# A nanobody against an HMA domain

The target is an HMA (heavy-metal-associated) domain-containing protein from Hyphomicrobiales. The site spans several strands, a short helical stretch and the C-terminal tail.

Target sequence: MTTDKIEVTIRIDKKEARSLGEVVGDLKLKGLEQVQSHERFMIVNGTVNPDALDALRAVKGVASVRKDVAYKPQAN

Starting nanobody: QVQLQESGGGLVQAGGSLRLSCAVSGSYVIVLRMGWYRQAPGKQREFVASISITGRTKYRDSVKGRFTISRDNAKNTVYLQMNSLKPEDTAVYYCNAGILYLYEGDEQKDYWGQGTQVTVSS

Here is the predicted structure of the unmutated complex.
């Protein structure tokens, strides 16, 4: 049974004084899982319960949290 | 510039196996998801399998248990291990990737490979 988790892309503010690892630690405390960090680009990917999206957005240093786009039908 | 390079197609007897590969090249991109579609003559292209950047997979029901998708994030390469192949698996298999361009804001674009033929003889 899935937990209805969604895939997200999180951009970290380039002006953030804390390390990426510290921000990711806070994100994990708010429910982010399966974390993939892209330190070169200050981007973090992971999975989360949709109910926690606002909690992720509130973490200091987070510039944005966006849902990853699902596969499109072959019609395009 | 992003390019998808497929390999691994061919002819195989029913019950046999093939492994498809697709490598995504490009600078300043994050490959959010990769997957495979297939198209047999006279039919619409259909979803086969996908894998997200976090490793979550989806499969068409008719291939569950026989096909396994995996990815190597260091190489931006997706693999499709196809076991217990049946004649109805015969199709051109297309690699698809959903790619985040780091220079174009948060724009996500889909890219397609040229396709590789898989033929399963009875």
């Amino acid at each position: 049974m899935t937990t209805d988790k969604i895939e997200v892309t999180i951009r970290i503010d380039k002006k953030e004084a804390r390390s990426l690892g510290e921000v990711v630690g806070d994100l994990k405390l708010k429910g982010l899982e399966q974390v993939q960090s892209h330190e070169r680009f200050m981007i973090v990917n992971g999975t989360v319960n949709p109910d926690a999206l606002d909690a992720l957005r509130a973490v200091k240093g987070v510039a944005s949290v966006r849902k990853d786009v699902a596969y499109k039908p072959q019609a395009n | 510039q992003v390019q998808l390079q497929e390999s691994g197609g061919g002819l195989v007897q029913a019950g046999g196996s093939l492994r498809l590969s697709c490598a995504v090249s490009g600078s300043y991109v994050i490959v959010l998801r990769m997957g495979w579609y297939r198209q047999a003559p006279g039919k619409q292209r259909e979803f086969v399998a996908s894998i997200s950047i976090t490793g979550r997979t989806k499969y068409r029901d008719s291939v569950k248990g026989r096909f396994t998708i995996s990815r190597d994030n260091a190489k931006n390469t997706v693999y499709l291990q196809m076991n217990s192949l049946k004649p109805e698996d015969t199709a051109v298999y297309y690699c698809n990737a959903g790619i985040l361009y780091l220079y174009e804001g948060d724009e996500q674009k889909d890219y397609w490979g040229q396709g590789t033929q898989v033929t399963v003889s009875s």

All structures and outcomes here are computed from models of the interface, not measured. Numbering is sequential along each chain, rather than by an antibody scheme. Mutations are always in the nanobody, and each mutant is made from and compared with the working design, the best so far.

## CDR1 and its neighbours

Q: Binder L32 in CDR1 rests on target D68, and S52 in CDR2 hydrogen-bonds to target E7. Suppose L32→F + S52→P were introduced. What would happen to binding?

A: It would probably weaken greatly, and no reliable complex is modelled. Proline removes the hydroxyl and constrains the backbone, while phenylalanine adds bulk; either could be responsible.

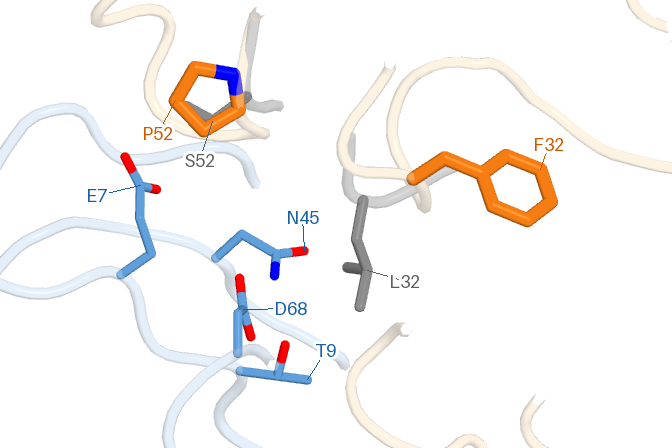
S52→P and L32→F laid onto the earlier pose near target E7 and D68, with old side chains gray, new ones orange and target residues blue. In every panel, a dashed line is a polar contact in that particular model; only those that persist from model to model count as bonds in the text.

Q: Neither G35 in CDR1 nor D110 in CDR3 has a steady target contact. If G35→L + D110→Q were made, would the binder be stronger or weaker?

A: Neither; predicted binding is comparable, so the working design stays. Q110 lies against target Y71, L35 grazes it, and framework Y37 reaches target P73. These extra contacts apparently add little.

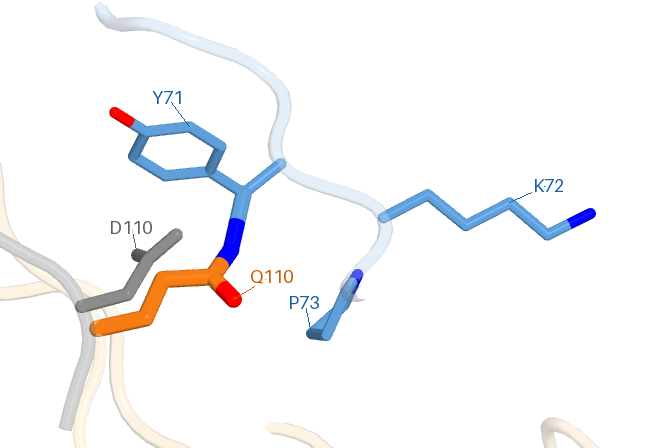
D110→Q with target Y71, K72 and P73.

Q: I30 in CDR1 sits against target H38, F41 and I43. In CDR3, D106 forms salt bridges with target R11 and R66, while D110 is free. Keep, cut or indifferent on I30→S + D106→T + D110→T?

A: Cut; predicted binding is far worse, with no dependable pose. Losing both a hydrophobic contact and a charge pairing is the likely cause, though their shares cannot be separated.

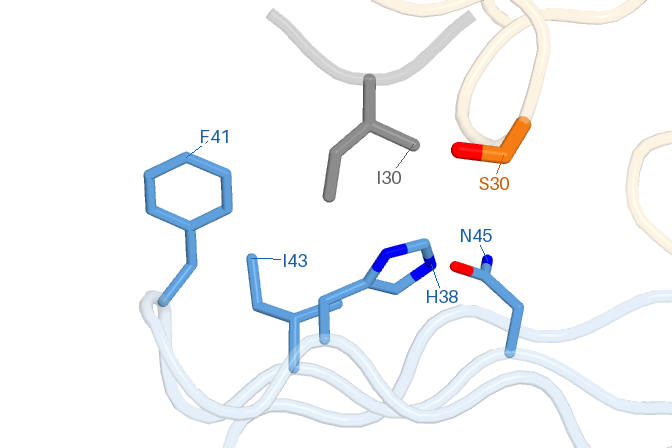
I30→S overlaid on the earlier pose, with target H38, F41 and I43.

Q: R33 in CDR1 lies against target Y71. Does R33→F impair binding?

A: No; modelled binding is about level, and the mutation is not adopted. F33 contacts target V69 and A70 instead, while binder D110 and W112 meet Y71. One set of contacts seems to substitute for another.

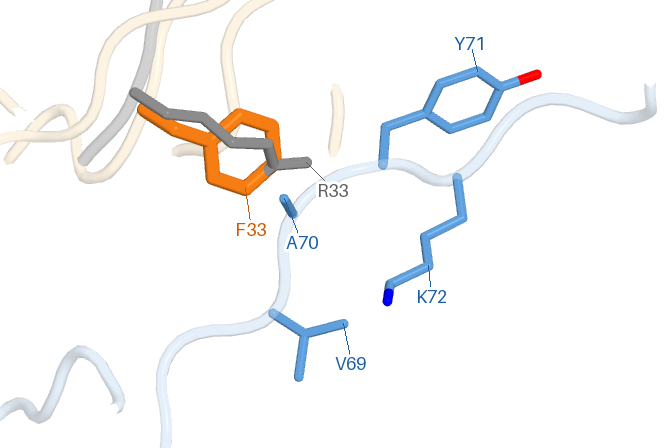
R33→F with target V69, A70 and Y71.

Q: I30 covers target H38, F41 and I43, and I53 in CDR2 touches target N45. Suppose I30→M + I53→H were introduced. What would happen?

A: Binding would likely fall sharply, and the model finds no convincing placement. Both sites may prefer compact, branched side chains to flexible methionine or a polar ring, but neither mutation is tested alone.

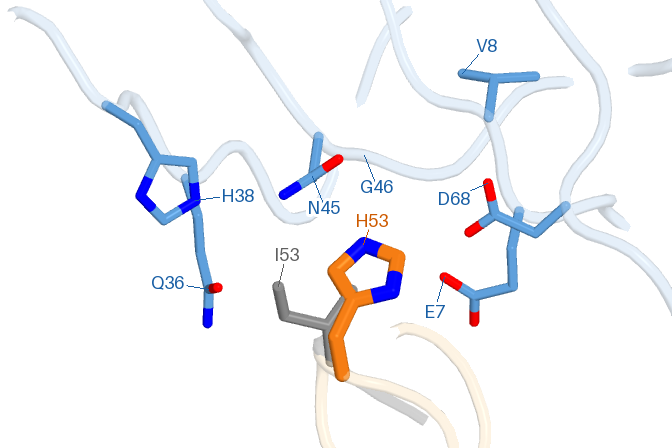
I53→H with target Q36, H38 and N45.

## CDR2 and the surface around target E7

Q: T54 in CDR2 hydrogen-bonds to target E7 and nestles against target Q34, G46 and T47; D110 has no steady partner. Would T54→R + D110→K give a stronger or weaker binder?

A: Much weaker, by prediction, with no trustworthy pose. Arginine might seem a match for E7, but it is probably too long for threonine's niche. The charge reversal at 110 may also contribute.

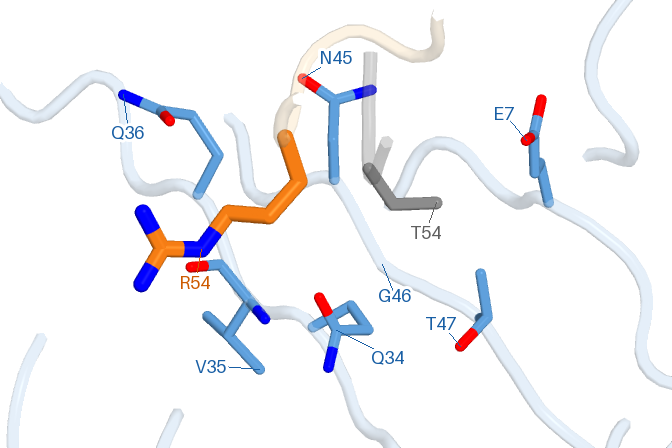
T54→R with target E7, Q34, G46 and T47.

Q: S52 hydrogen-bonds to target E7, while G35 and D110 lack steady contacts. What is your call on G35→L + S52→K + D110→T?

A: Cut; computed binding drops steeply and the pose is uncertain. G35→L was tolerated earlier, so suspicion falls mainly on fitting a long lysine into serine's space.

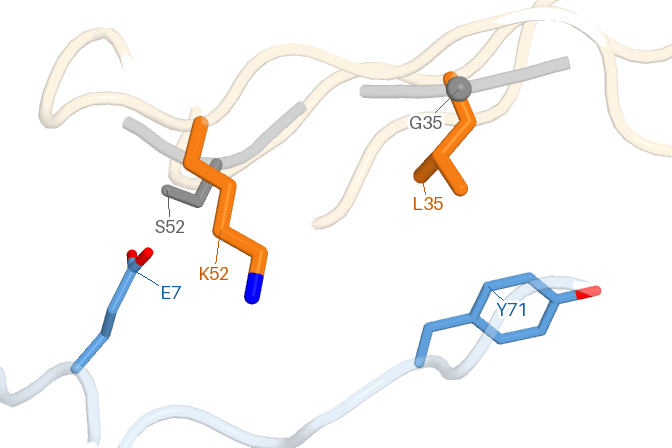
S52→K and G35→L with target E7 and Y71.

Q: In CDR2, R56 forms a salt bridge with target E7 and a hydrogen bond to the target K5 backbone, and S50 brushes target Y71. G35 is free. Does G35→L + S50→T + R56→K impair binding?

A: Yes, predicted binding is impaired. L35 and D110 gain contact with Y71, but T50 has no steady partner, K56 only skims K5 and E7, and D106 loses target R66. Lysine keeps the charge, yet probably cannot reproduce arginine's spread of hydrogen bonds.

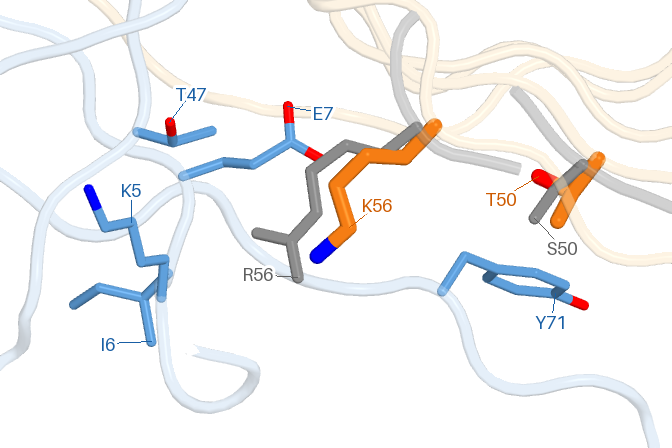
R56→K and S50→T with target K5, E7 and Y71.

Q: S50 is just within reach of target Y71, and S52 bonds to target E7. Suppose S50→M + S52→K were introduced. What would happen?

A: Binding would probably weaken severely; no credible complex emerges. Both mutants carrying K52 fare this way, suggesting crowding that an opposite charge cannot offset, although M50 could add to it.

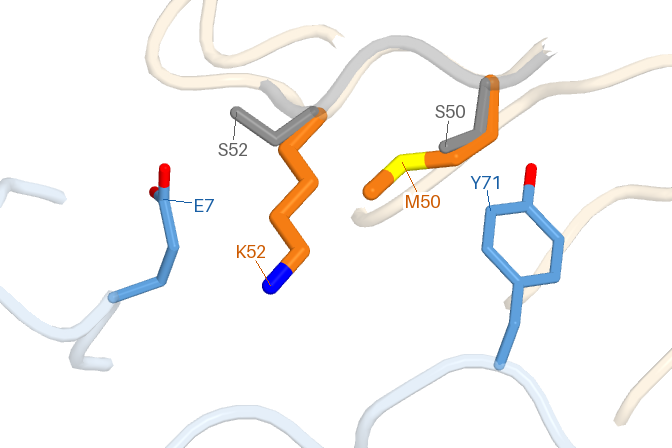
S52→K and S50→M superimposed on the earlier pose, with target E7 and Y71.

## CDR3 and the surface around target R11

Q: L102 in CDR3 rests on target F41 and I43, L32 touches target D68, and G35 is free. Would L32→K + G35→T + L102→I make the binder stronger or weaker?

A: Weaker, in the prediction. Yet K32 gains a salt bridge with D68 and a hydrogen bond to target T9, and I102 keeps its packing while adding a backbone hydrogen bond to target R11. T35 finds no partner. The contacts do not explain the decline.

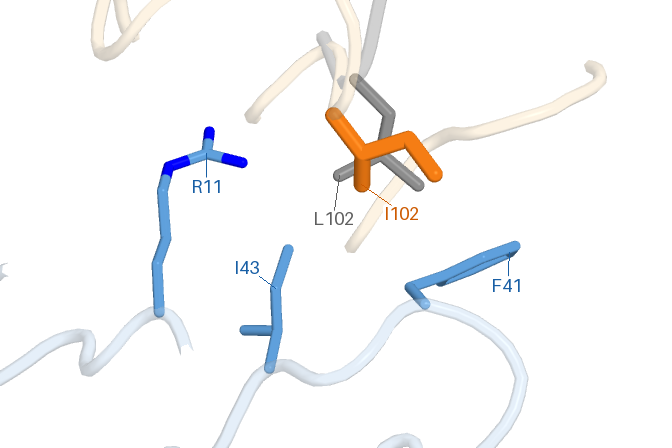
L102→I with target R11, F41 and I43.

Q: Neither V29 in CDR1 nor Y103 in CDR3 holds a steady target contact. Keep, cut or indifferent on V29→I + Y103→D?

A: Cut; expected binding is far poorer, and no pose is reliable. No lost contact accounts for this. Trading an aromatic ring for a charge may disturb the shape of CDR3.

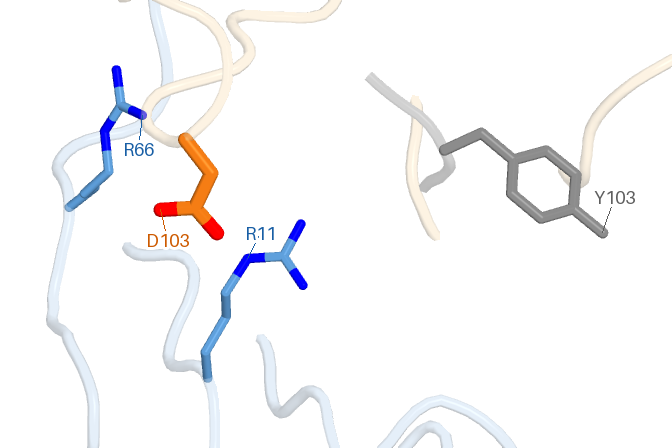
Y103→D placed on the earlier pose, with target R11 and R66.

Q: L102 lies against target F41 and I43. Does L102→V impair binding?

A: No, it improves predicted binding, and this mutant becomes the working design. V102 retains both contacts and adds a backbone hydrogen bond to target R11. The shorter side chain may let the loop settle more snugly. I102 made that bond too, but its companion mutations obscure the comparison.

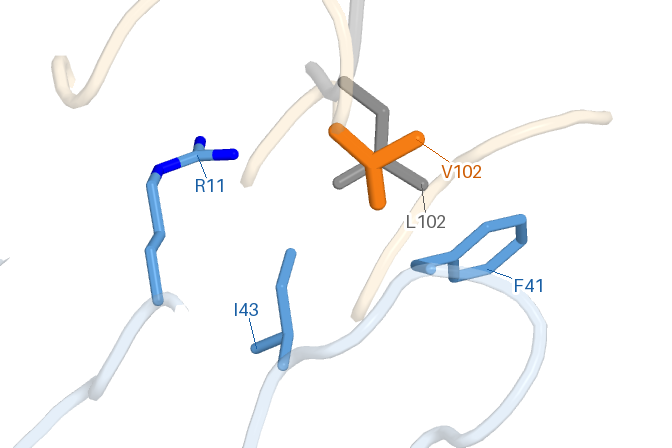
L102→V with target R11, F41 and I43.

Q: L32 touches target D68, R56 holds target K5 and E7, and D106 pairs with target R11 and R66. Suppose L32→E + R56→W + D106→E were introduced. What would happen?

A: Binding would likely suffer badly, with no convincing pose. The mutations put an acid beside D68, remove the charge facing E7 and lengthen the arginines' partner; any of these could matter.

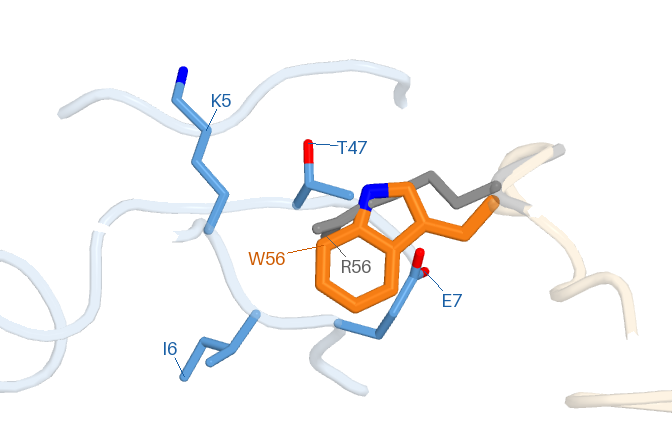
R56→W overlaid on the earlier pose, with target K5, E7 and T47.

Q: V102 contacts target R11, F41 and I43, and Q108 in CDR3 touches target V69 and hydrogen-bonds to its backbone. Would V102→L + Q108→E give a stronger or weaker binder?

A: Weaker, as modelled. L102 keeps only F41. E108 leaves V69 for a salt bridge with target R66, while D106 loses its own and bonds to the R66 backbone instead. The acids may compete, and restoring leucine probably undoes the previous gain.

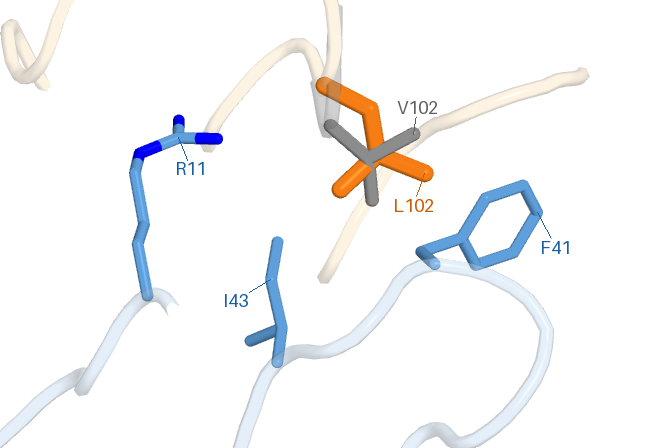
V102→L with target R11, F41 and I43.

## CDR2 and the target's tail

Q: I53 touches target N45, while V29 and CDR3's G98 have no steady contacts. What is your call on V29→I + I53→V + G98→L?

A: Keep; predicted binding improves, and all three mutations enter the working design. V53 still meets N45, I29 remains free, and L98 reaches target V69. Binder R33 now bonds to the V69 backbone and R60 to target N76, though Y37 leaves target Y71. The new hydrophobic contact plausibly helps, but no mutation is isolated.

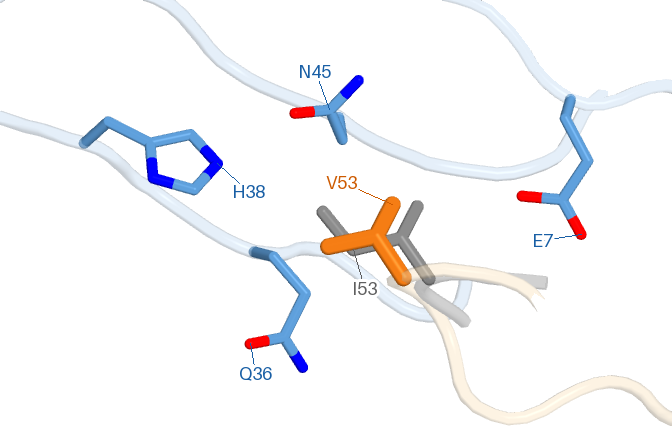
I53→V with target Q36, H38 and N45.

Q: S52 touches and hydrogen-bonds to target E7, and Y101 in CDR3 grazes target R11. Does S52→A + Y101→L impair binding?

A: No, computed binding improves, and both are carried forward. A52 still sits against E7, while L101 has no steady contact. Q108 trades a hydrogen bond to the target K67 backbone for one to target D68; L32 leaves D68, and R60 loses its bond to target N76. Small size seems to matter more than a hydroxyl at 52, though the gain could come from either mutation.

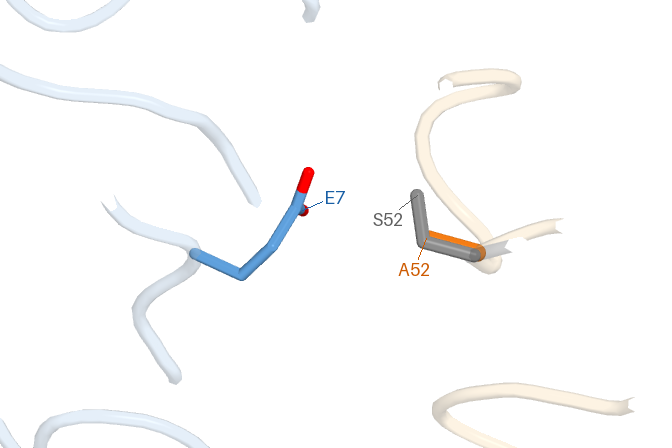
S52→A with target E7.

Q: K58 in CDR2 lies against target Y71. Suppose K58→E were introduced. What would happen?

A: Probably little change, so K58 stays. E58 also rests on Y71, and Q108 regains its bond to the target K67 backbone. The contact presumably relies on the side chain's carbon atoms more than its charge.

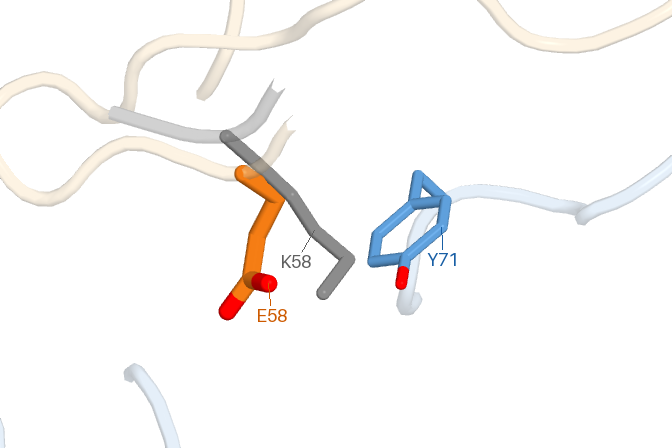
K58→E with target Y71.

Q: T54 hydrogen-bonds to target E7 and fits against target G46 and T47. Would T54→Q make the binder stronger or weaker?

A: Weaker, by prediction. Q54 reaches target Q34 and N45 and bonds to the G46 backbone, but loses T47 and the hydrogen bond to E7. Binder R33 leaves target V69 and Y71 to pair with E7, and Y37 shifts from target K72 to Y71. As with arginine, extra length seems to disrupt a close fit.

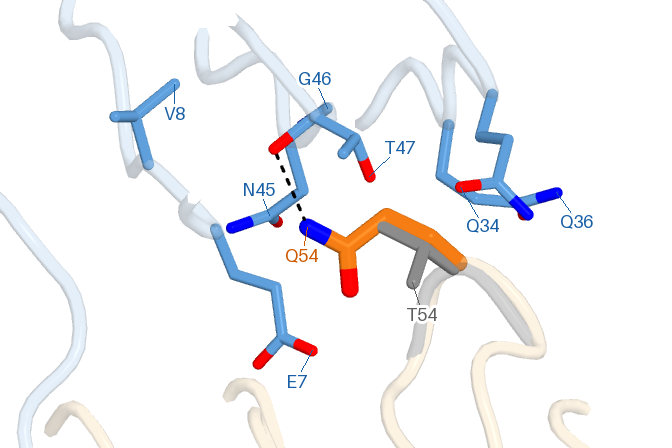
T54→Q with target E7, Q34, N45, G46 and T47.

## The whole interface

The best design carries V29→I + S52→A + I53→V + G98→L + Y101→L + L102→V. Its predicted binding is far better than the starting nanobody's, and its interface is modelled with confidence.

Final sequence: QVQLQESGGGLVQAGGSLRLSCAVSGSYIIVLRMGWYRQAPGKQREFVASIAVTGRTKYRDSVKGRFTISRDNAKNTVYLQMNSLKPEDTAVYYCNALILLVYEGDEQKDYWGQGTQVTVSS

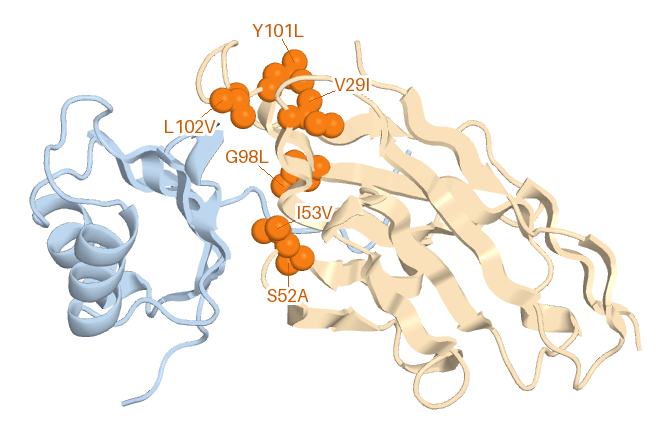
The final complex, with the target pale blue, the binder pale orange and side chains that differ from the start as orange spheres.

The predictions favor hydrophobic cover for the target's H38, F41 and I43 patch, supplied by binder Y28, I30 and V102. Valine outperforms leucine at 102, the only gain traced to a single mutation.

Around target E7 and N45, they favor compact residues at binder 52 to 54, with threonine at 54 and arginine at 56 bonding to E7. Target R11 takes backbone hydrogen bonds from V102 and G105 and a salt bridge from D106. Along the target's tail, L98 covers V69, while R33, Y37 and Q108 supply hydrogen bonds. Binder positions 33 and 58, beside target Y71, tolerate quite different side chains.

The models argue against long side chains at 52 or 54, and against adding a charge merely because its opposite is nearby. Mutants replacing I30, R56 or D106 all fare worse, though always with other mutations present.